The target is a YD repeat protein from Alphaproteobacteria.

Target sequence: MTPQTKQDCRYFLSYSGVKLPINLVSPLDPEALANRNTYIRAWFDARERLIRFEKLVYGEIELVHCYDYDDDGVLRRAAITMLDEEPVYVSFDQASSDAPAA

Starting minibinder sequence: GKISAEELIELIEEELKKGNFEKIKELILNYIKEYSKEELKKQAIIYADHLEKLFEEFKKRGSFTEFVYELVKKLGVKRFEKKFLKR

This is the structural model for those sequences.
């Protein structure tokens, strides 16, 4: 099985919310892509967690998000690549989960 | 105080539903005072689709043309400059 093949992905029209990982919405059948200039394709792991999405505009990949999770399912890193820009890396390692209530 | 980019975008989306573009401008101007240009560019890339939709909405209102122009220049994101600084 080859990772990141187009044959193993799901398609969406858009996303909602602002938190990472992004919540993809409005699923598309592959047949609906023929009439669209803009859509999202996405890959999920065996636990149904979003690991990568690509936004396509006129056949070019305009935006890519890649997500890494720890064993507990907590998002730990994101890599975001916008066309013609350097990649942006986000780390979620510094959260203080044990801090007492103020 | 200082808010996160996520919090800012949530506030912007609430005000956008109400059509309160002056409040959105105020929120953005207050936010950008607290962050470096480098950090602002990184956040703009992370939330690029939200910002693109917002710039489209501001462009529909001619009184915000200079604000959009200055904000796009400040962020330095090439895709936005190509789309929103050209006639």
């Amino acid at each position: 099985m080859t990772p990141q093949t187009k044959q193993d992905c799901r398609y969406f029209l858009s996303y909602s919310g602002v938190k990472l990982p992004i919540n993809l919405v409005s699923p598309l059948d592959p047949e609906a892509l023929a009439n669209r200039n803009t859509y999202i394709r996405a890959w999920f792991d065996a636990r149904e967690r979003l690991i990568r999405f690509e936004k396509l505009v006129y056949g070019e990949i305009e935006l890519v998000h890649c997500y890494d999770y720890d064993d507990d399912g907590v998002l730990r890193r994101a890599a975001i690549t916008m066309l013609d820009e350097e990649p942006v890396y986000v780390s979620f390692d510094q959260a203080s989960s044990d801090a007492p209530a103020a | 105080g200082k808010i996160s980019a996520e919090e800012l975008i949530e506030l912007i989306e609430e005000e956008l539903k109400k059509g309160n573009f002056e409040k959105i401008k105020e929120l953005i101007l207050n936010y950008i005072k607290e962050y470096s240009k480098e950090e602002l560019k990184k956040q703009a890339i992370i939330y690029a689709d939200h910002l693109e939709k917002l710039f489209e909405e501001f462009k529909k209102r001619g009184s915000f043309t200079e604000f959009v122009y200055e904000l796009v220049k400040k962020l330095g994101v090439k895709r936005f400059e190509k789309k929103f600084l050209k006639r």

All structures and effects on binding described here are computational predictions, not measurements.

The first mutant changes the binder's Glu13 to Arg, Ile46 to Val and Ala48 to Pro, a combination predicted to be unfavorable for binding. Ile46 rests against the target's Ile80, Val88 and Val90, whereas the shorter Val reaches only Ile80. Pro48 still meets target Met82, but proline lacks a backbone NH and may distort helix 3. Arg13 makes no lasting contact. The blame cannot be apportioned, and the starting design stays.

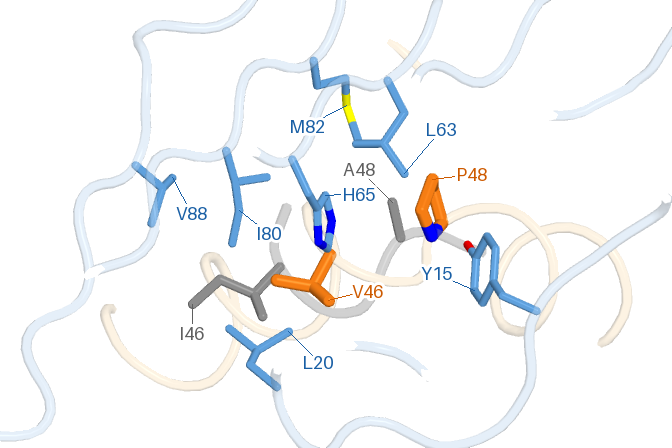
Ile46 to Val and Ala48 to Pro near target Ile80, Met82 and Val88, with old side chains gray, new ones orange and target residues blue. These views use one predicted model apiece and draw its polar contacts as dashes; the description keeps to bonds found in a majority of the models.

Changing Lys74 to Leu and Val77 to Ile is neutral for predicted binding, and neither substitution is kept. Position 74 has no stable hold on the target with either residue. Val77 sits against target Met82, while Ile only grazes Met82 and nearby Glu85, so the extra carbon buys no closer fit.

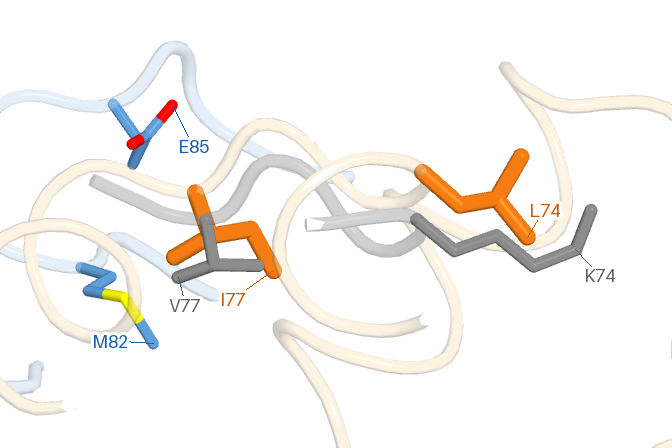
Val77 to Ile and Lys74 to Leu, with target Met82 and Glu85.

Arg79 to Tyr is expected to render the binder less potent at binding the target, and is dropped. Both side chains lie against the target's Glu62 and Met82, but only the positively charged Arg forms a salt bridge with Glu62. A new bridge from binder Glu52 to target Lys55 apparently fails to compensate.

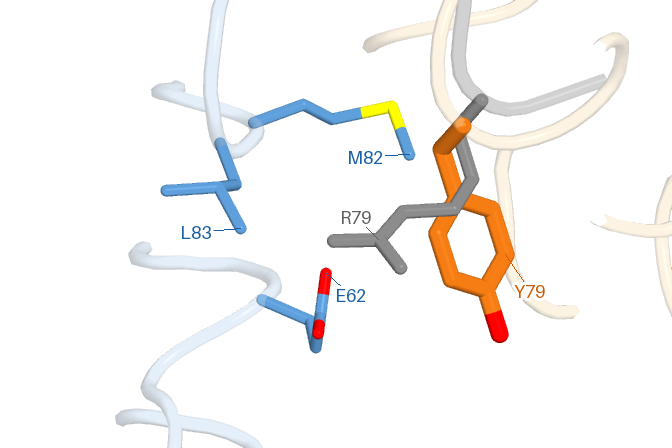
Arg79 to Tyr beside target Glu62, Met82 and Leu83.

Glu6 to Asp with Lys42 to Gly is computed to be neutral for binding, so the starting design stands. Glu6 leans on the target's Val18 and Lys19, and Asp exchanges that contact for a salt bridge with Lys19. Gly42, having no side chain, gives up most of the contact with target Val88. The gain and losses may cancel, or each may matter little.

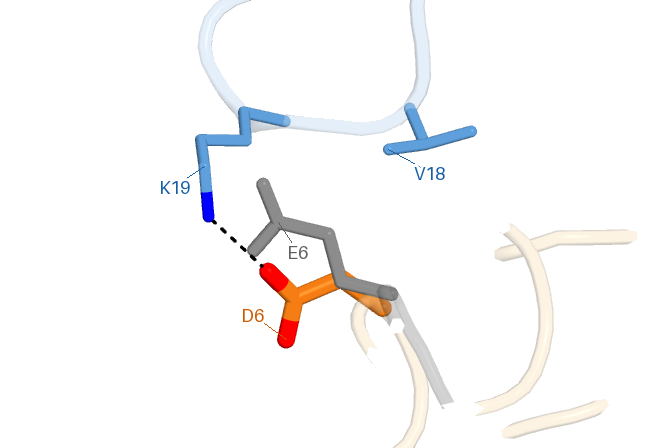
Glu6 to Asp beside target Val18 and Lys19.

The Ile45 to Asn change badly hurts predicted binding and is discarded. Asn touches the same target residues as Ile, namely Met82, Glu85 and Val88, so the likely explanation lies in the nature of the contact. An amide pressed against Met and Val loses hydrogen bonds to water without good replacements, a cost that hydrophobic Ile avoids.

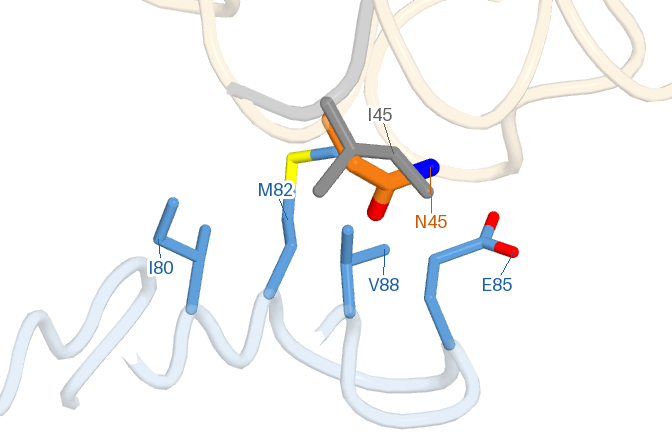
Ile45 to Asn among target Ile80, Met82, Glu85 and Val88.

Together, Gln43 to His, Val77 to Leu and Lys82 to Arg render the binder more potent in the prediction. His43 reaches Pro100 and Ala102 at the target's C-terminal end, and Arg82 forms a salt bridge with target Asp84, where neither old residue had a lasting contact. Leu77 keeps target Met82 and extends to Glu85. Elsewhere, binder Arg79 gains a hydrogen bond to the backbone of target Glu62. Any of the substitutions could be responsible, and all three enter the best design so far.

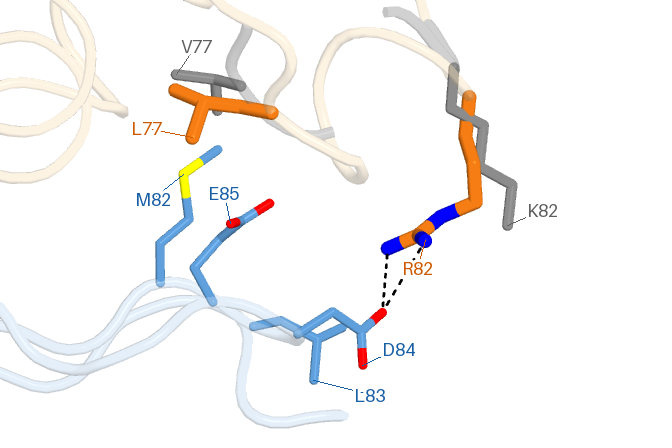
Val77 to Leu and Lys82 to Arg, with target Met82, Asp84 and Glu85.

On this new background, Arg79 to Tyr is strongly unfavorable for predicted binding. Tyr again stays against the target's Glu62 and Met82, but now forfeits both the salt bridge and the backbone hydrogen bond to Glu62, which may explain the larger penalty. Binder Lys41 also loses its bridge to target Glu85. New bridges, including one from binder Lys83 to target Glu62, do not rescue the mutant, and Arg79 stays.

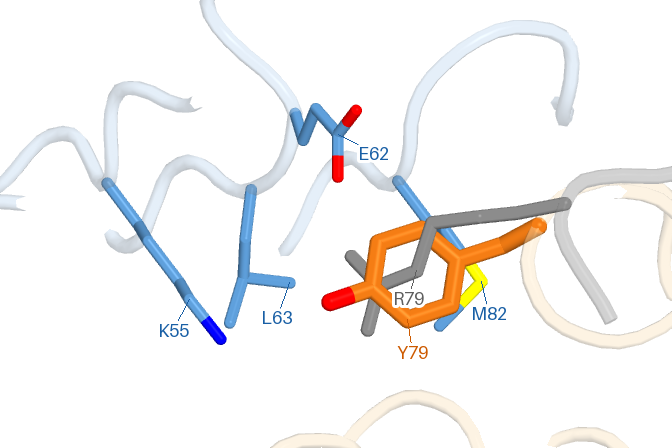
Arg79 to Tyr near target Lys55, Glu62, Leu63 and Met82.

Changing Ile46 to Asn, Ala48 to Tyr and Arg79 to Glu severely hurts modelled binding, and the mutant is rejected. It cannot be placed reliably on the target, so only the old contacts offer clues. Asn would bring a polar group to the target's Ile80, Val88 and Val90, Tyr might crowd its Met82, and Glu would face the like charge of its Glu62.

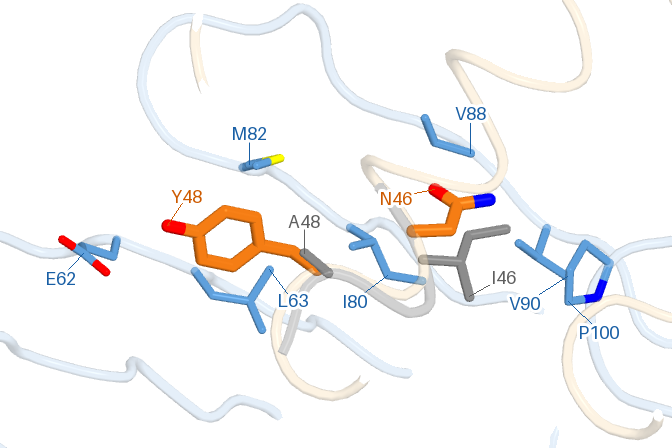
Ile46 to Asn and Ala48 to Tyr, laid onto the earlier design's pose, with target Ile80, Met82, Val88 and Val90.

Tyr35 to Gln with His50 to Gln is predicted to make the binder far less potent, and neither is kept. Position 35 has no steady partner on the target either way. His50, however, fits against the target's Tyr15 and Val18 and hydrogen-bonds to the backbone of Gly17, while Gln merely brushes this loop. Loss of the rigid, hydrogen-bonding ring is the likelier cause, although it is not tested alone.

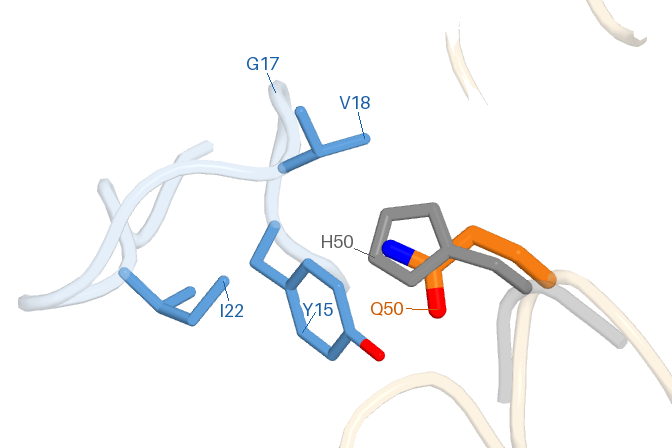
His50 to Gln beside target Tyr15, Gly17 and Val18.

Ile9 to Met is favorable for computed binding and joins the best design so far. Both residues contact target Val18 from helix 1, but the longer, unbranched Met may settle against it more comfortably. A hydrogen bond also appears between binder Lys53 and target Tyr15, so some of the benefit may be indirect.

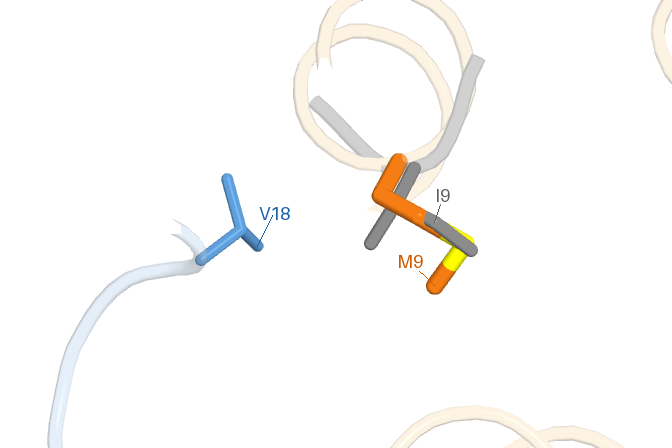
Ile9 to Met beside target Val18.

The Phe58 to Met change is predicted to be neutral for binding and is not adopted. Neither side chain at this helix 3 position consistently engages the target, which fits the lack of effect.

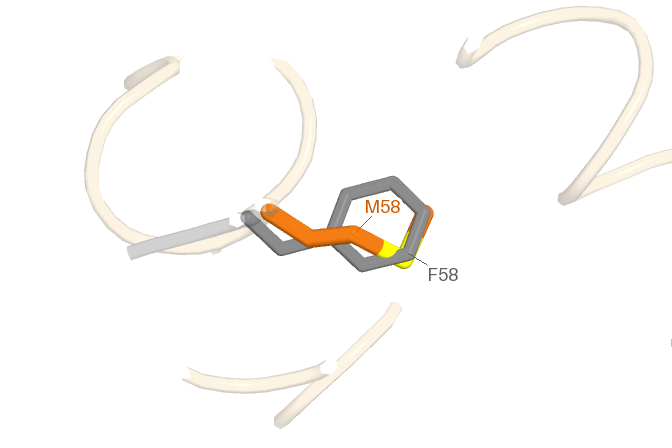
Phe58 to Met, with no target residue close enough to draw.

Asp49 to Tyr leaves the binder's expected potency about the same, so Asp stays. Asp hydrogen-bonds to target Tyr15 and forms a salt bridge with target Lys55. Tyr gives up those bonds but spreads across the target's Tyr15, Ile40, Phe53, Lys55 and Leu63, while binder Glu52 takes over the bridge. Broader hydrophobic contact seems to be a fair trade for polar bonds here.

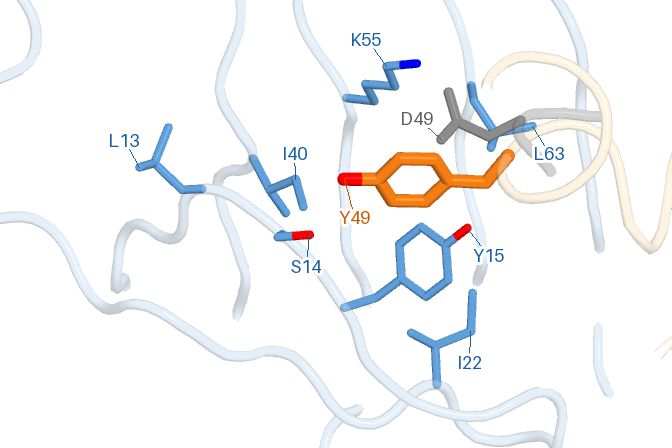
Asp49 to Tyr among target Tyr15, Ile40, Lys55 and Leu63.

Lys41 to Trp with Leu77 to Tyr is highly unfavorable for modelled binding and is set aside. Trp41 loses the salt bridge to target Glu85 and finds nothing in its place. Tyr77 still touches the target's Met82 and Glu85, but binder Ile45 loses both, perhaps displaced by the bulky ring. Lost charge and added bulk could each contribute.

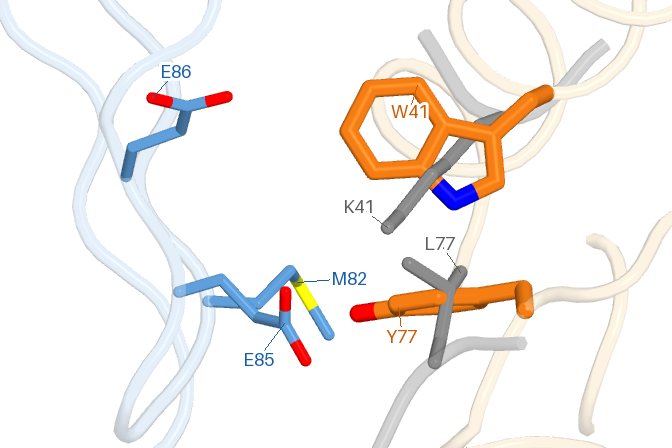
Leu77 to Tyr and Lys41 to Trp, with target Met82, Glu85 and Glu86.

Changing Glu6 to Ile, Met9 to Gln and Glu13 to Asp greatly hurts predicted binding, and none is retained. Ile6 cannot keep the salt bridge that Glu now makes with target Lys19. Gln9 still meets target Val18 but offers it a polar amide, and the shortened Asp13 almost loses touch with that valine. Together they probably loosen the hold of helix 1 on this loop.

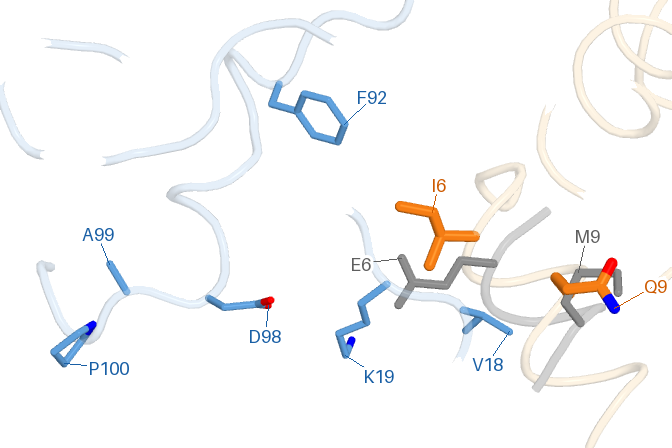
Glu6 to Ile and Met9 to Gln, with target residues including Val18 and Lys19.

Ile3 to Met with Lys86 to Pro renders the binder more potent by computation, and both pass into the best design so far. These loop positions near the binder's ends have no lasting target contact before or after. Binder Arg79 gains contact with target Leu83 and loses its hydrogen bond to the backbone of target Glu62, but the contacts do not clearly explain the improvement.

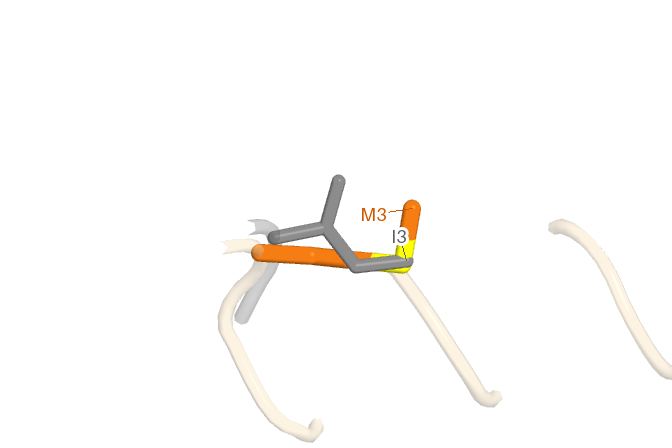
Ile3 to Met, with no target residue near enough to show.

Met9 to Leu is unfavorable for predicted binding, so Met remains. Leu still contacts target Val18, but binder Tyr47 no longer does. Since both Ile and Leu trail Met, hydrophobicity alone seems insufficient, and reach or flexibility may matter too.

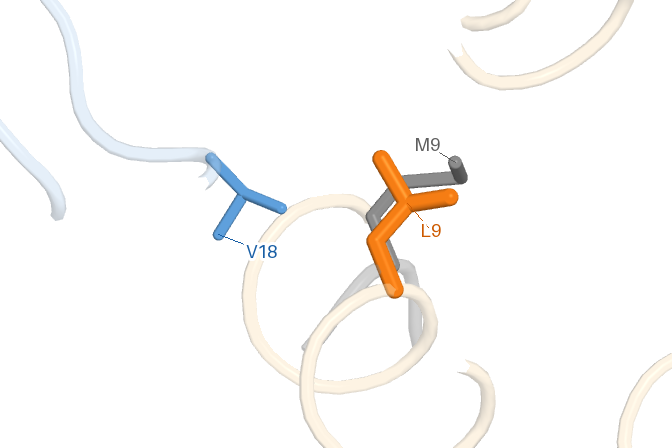
Met9 to Leu beside target Val18.

The Lys53 to Gln change is neutral for computed binding and is not carried forward. Gln preserves the hydrogen bond to target Tyr15 and removes a positive charge near target Lys55. The absence of a gain suggests that this repulsion costs little.

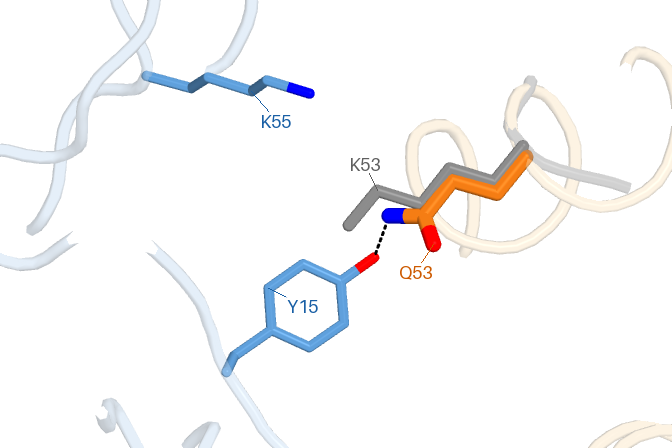
Lys53 to Gln beside target Tyr15 and Lys55.

The best design overall carries Ile3 to Met, Ile9 to Met, Gln43 to His, Val77 to Leu, Lys82 to Arg and Lys86 to Pro. Its interface is modelled with confidence, and it is predicted to bind far better than the starting design.

Final sequence: GKMSAEELMELIEEELKKGNFEKIKELILNYIKEYSKEELKKHAIIYADHLEKLFEEFKKRGSFTEFVYELVKKLGLKRFERKFLPR

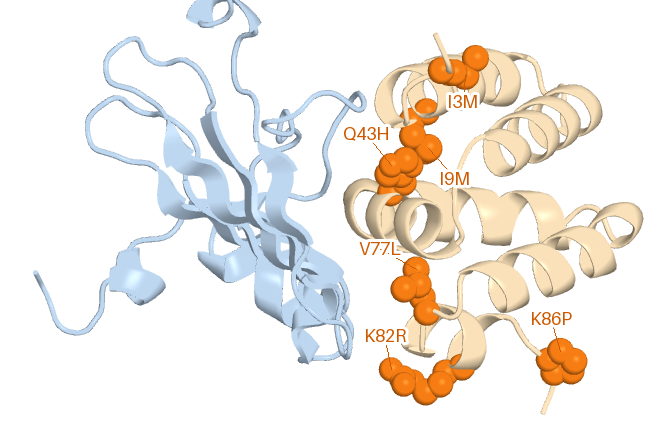
The final complex, with the target pale blue, the binder pale orange and side chains that differ from the start as orange spheres.

Against this target, the predictions favor a binder that covers the hydrophobic strand residues Ile80, Met82, Val88 and Val90 with nonpolar side chains, here the binder's Ile45, Ile46, Ala48, Leu77 and Phe80. At the target loop from Tyr15 to Lys19, they favor His at binder position 50 and flexible Met at 9, flanked by glutamates that reach target Val18 and Lys19.

The favored design also answers the target's acidic residues with positive charges: binder Arg79 pairs with target Glu62, Arg82 with target Asp84, and Lys41 with target Glu85. Of these, only Arg79 is tested alone. There is more freedom at binder position 49, which accepts Asp or Tyr, and at 53, which accepts Lys or Gln.

The clearest things to avoid are a polar residue such as Asn at binder position 45, loss of Arg at 79, and branched side chains in place of Met9. The combined mutants argue less directly against a smaller or polar residue at 46, proline or bulk at 48, Gln at 50, and large aromatic rings at 41 and 77.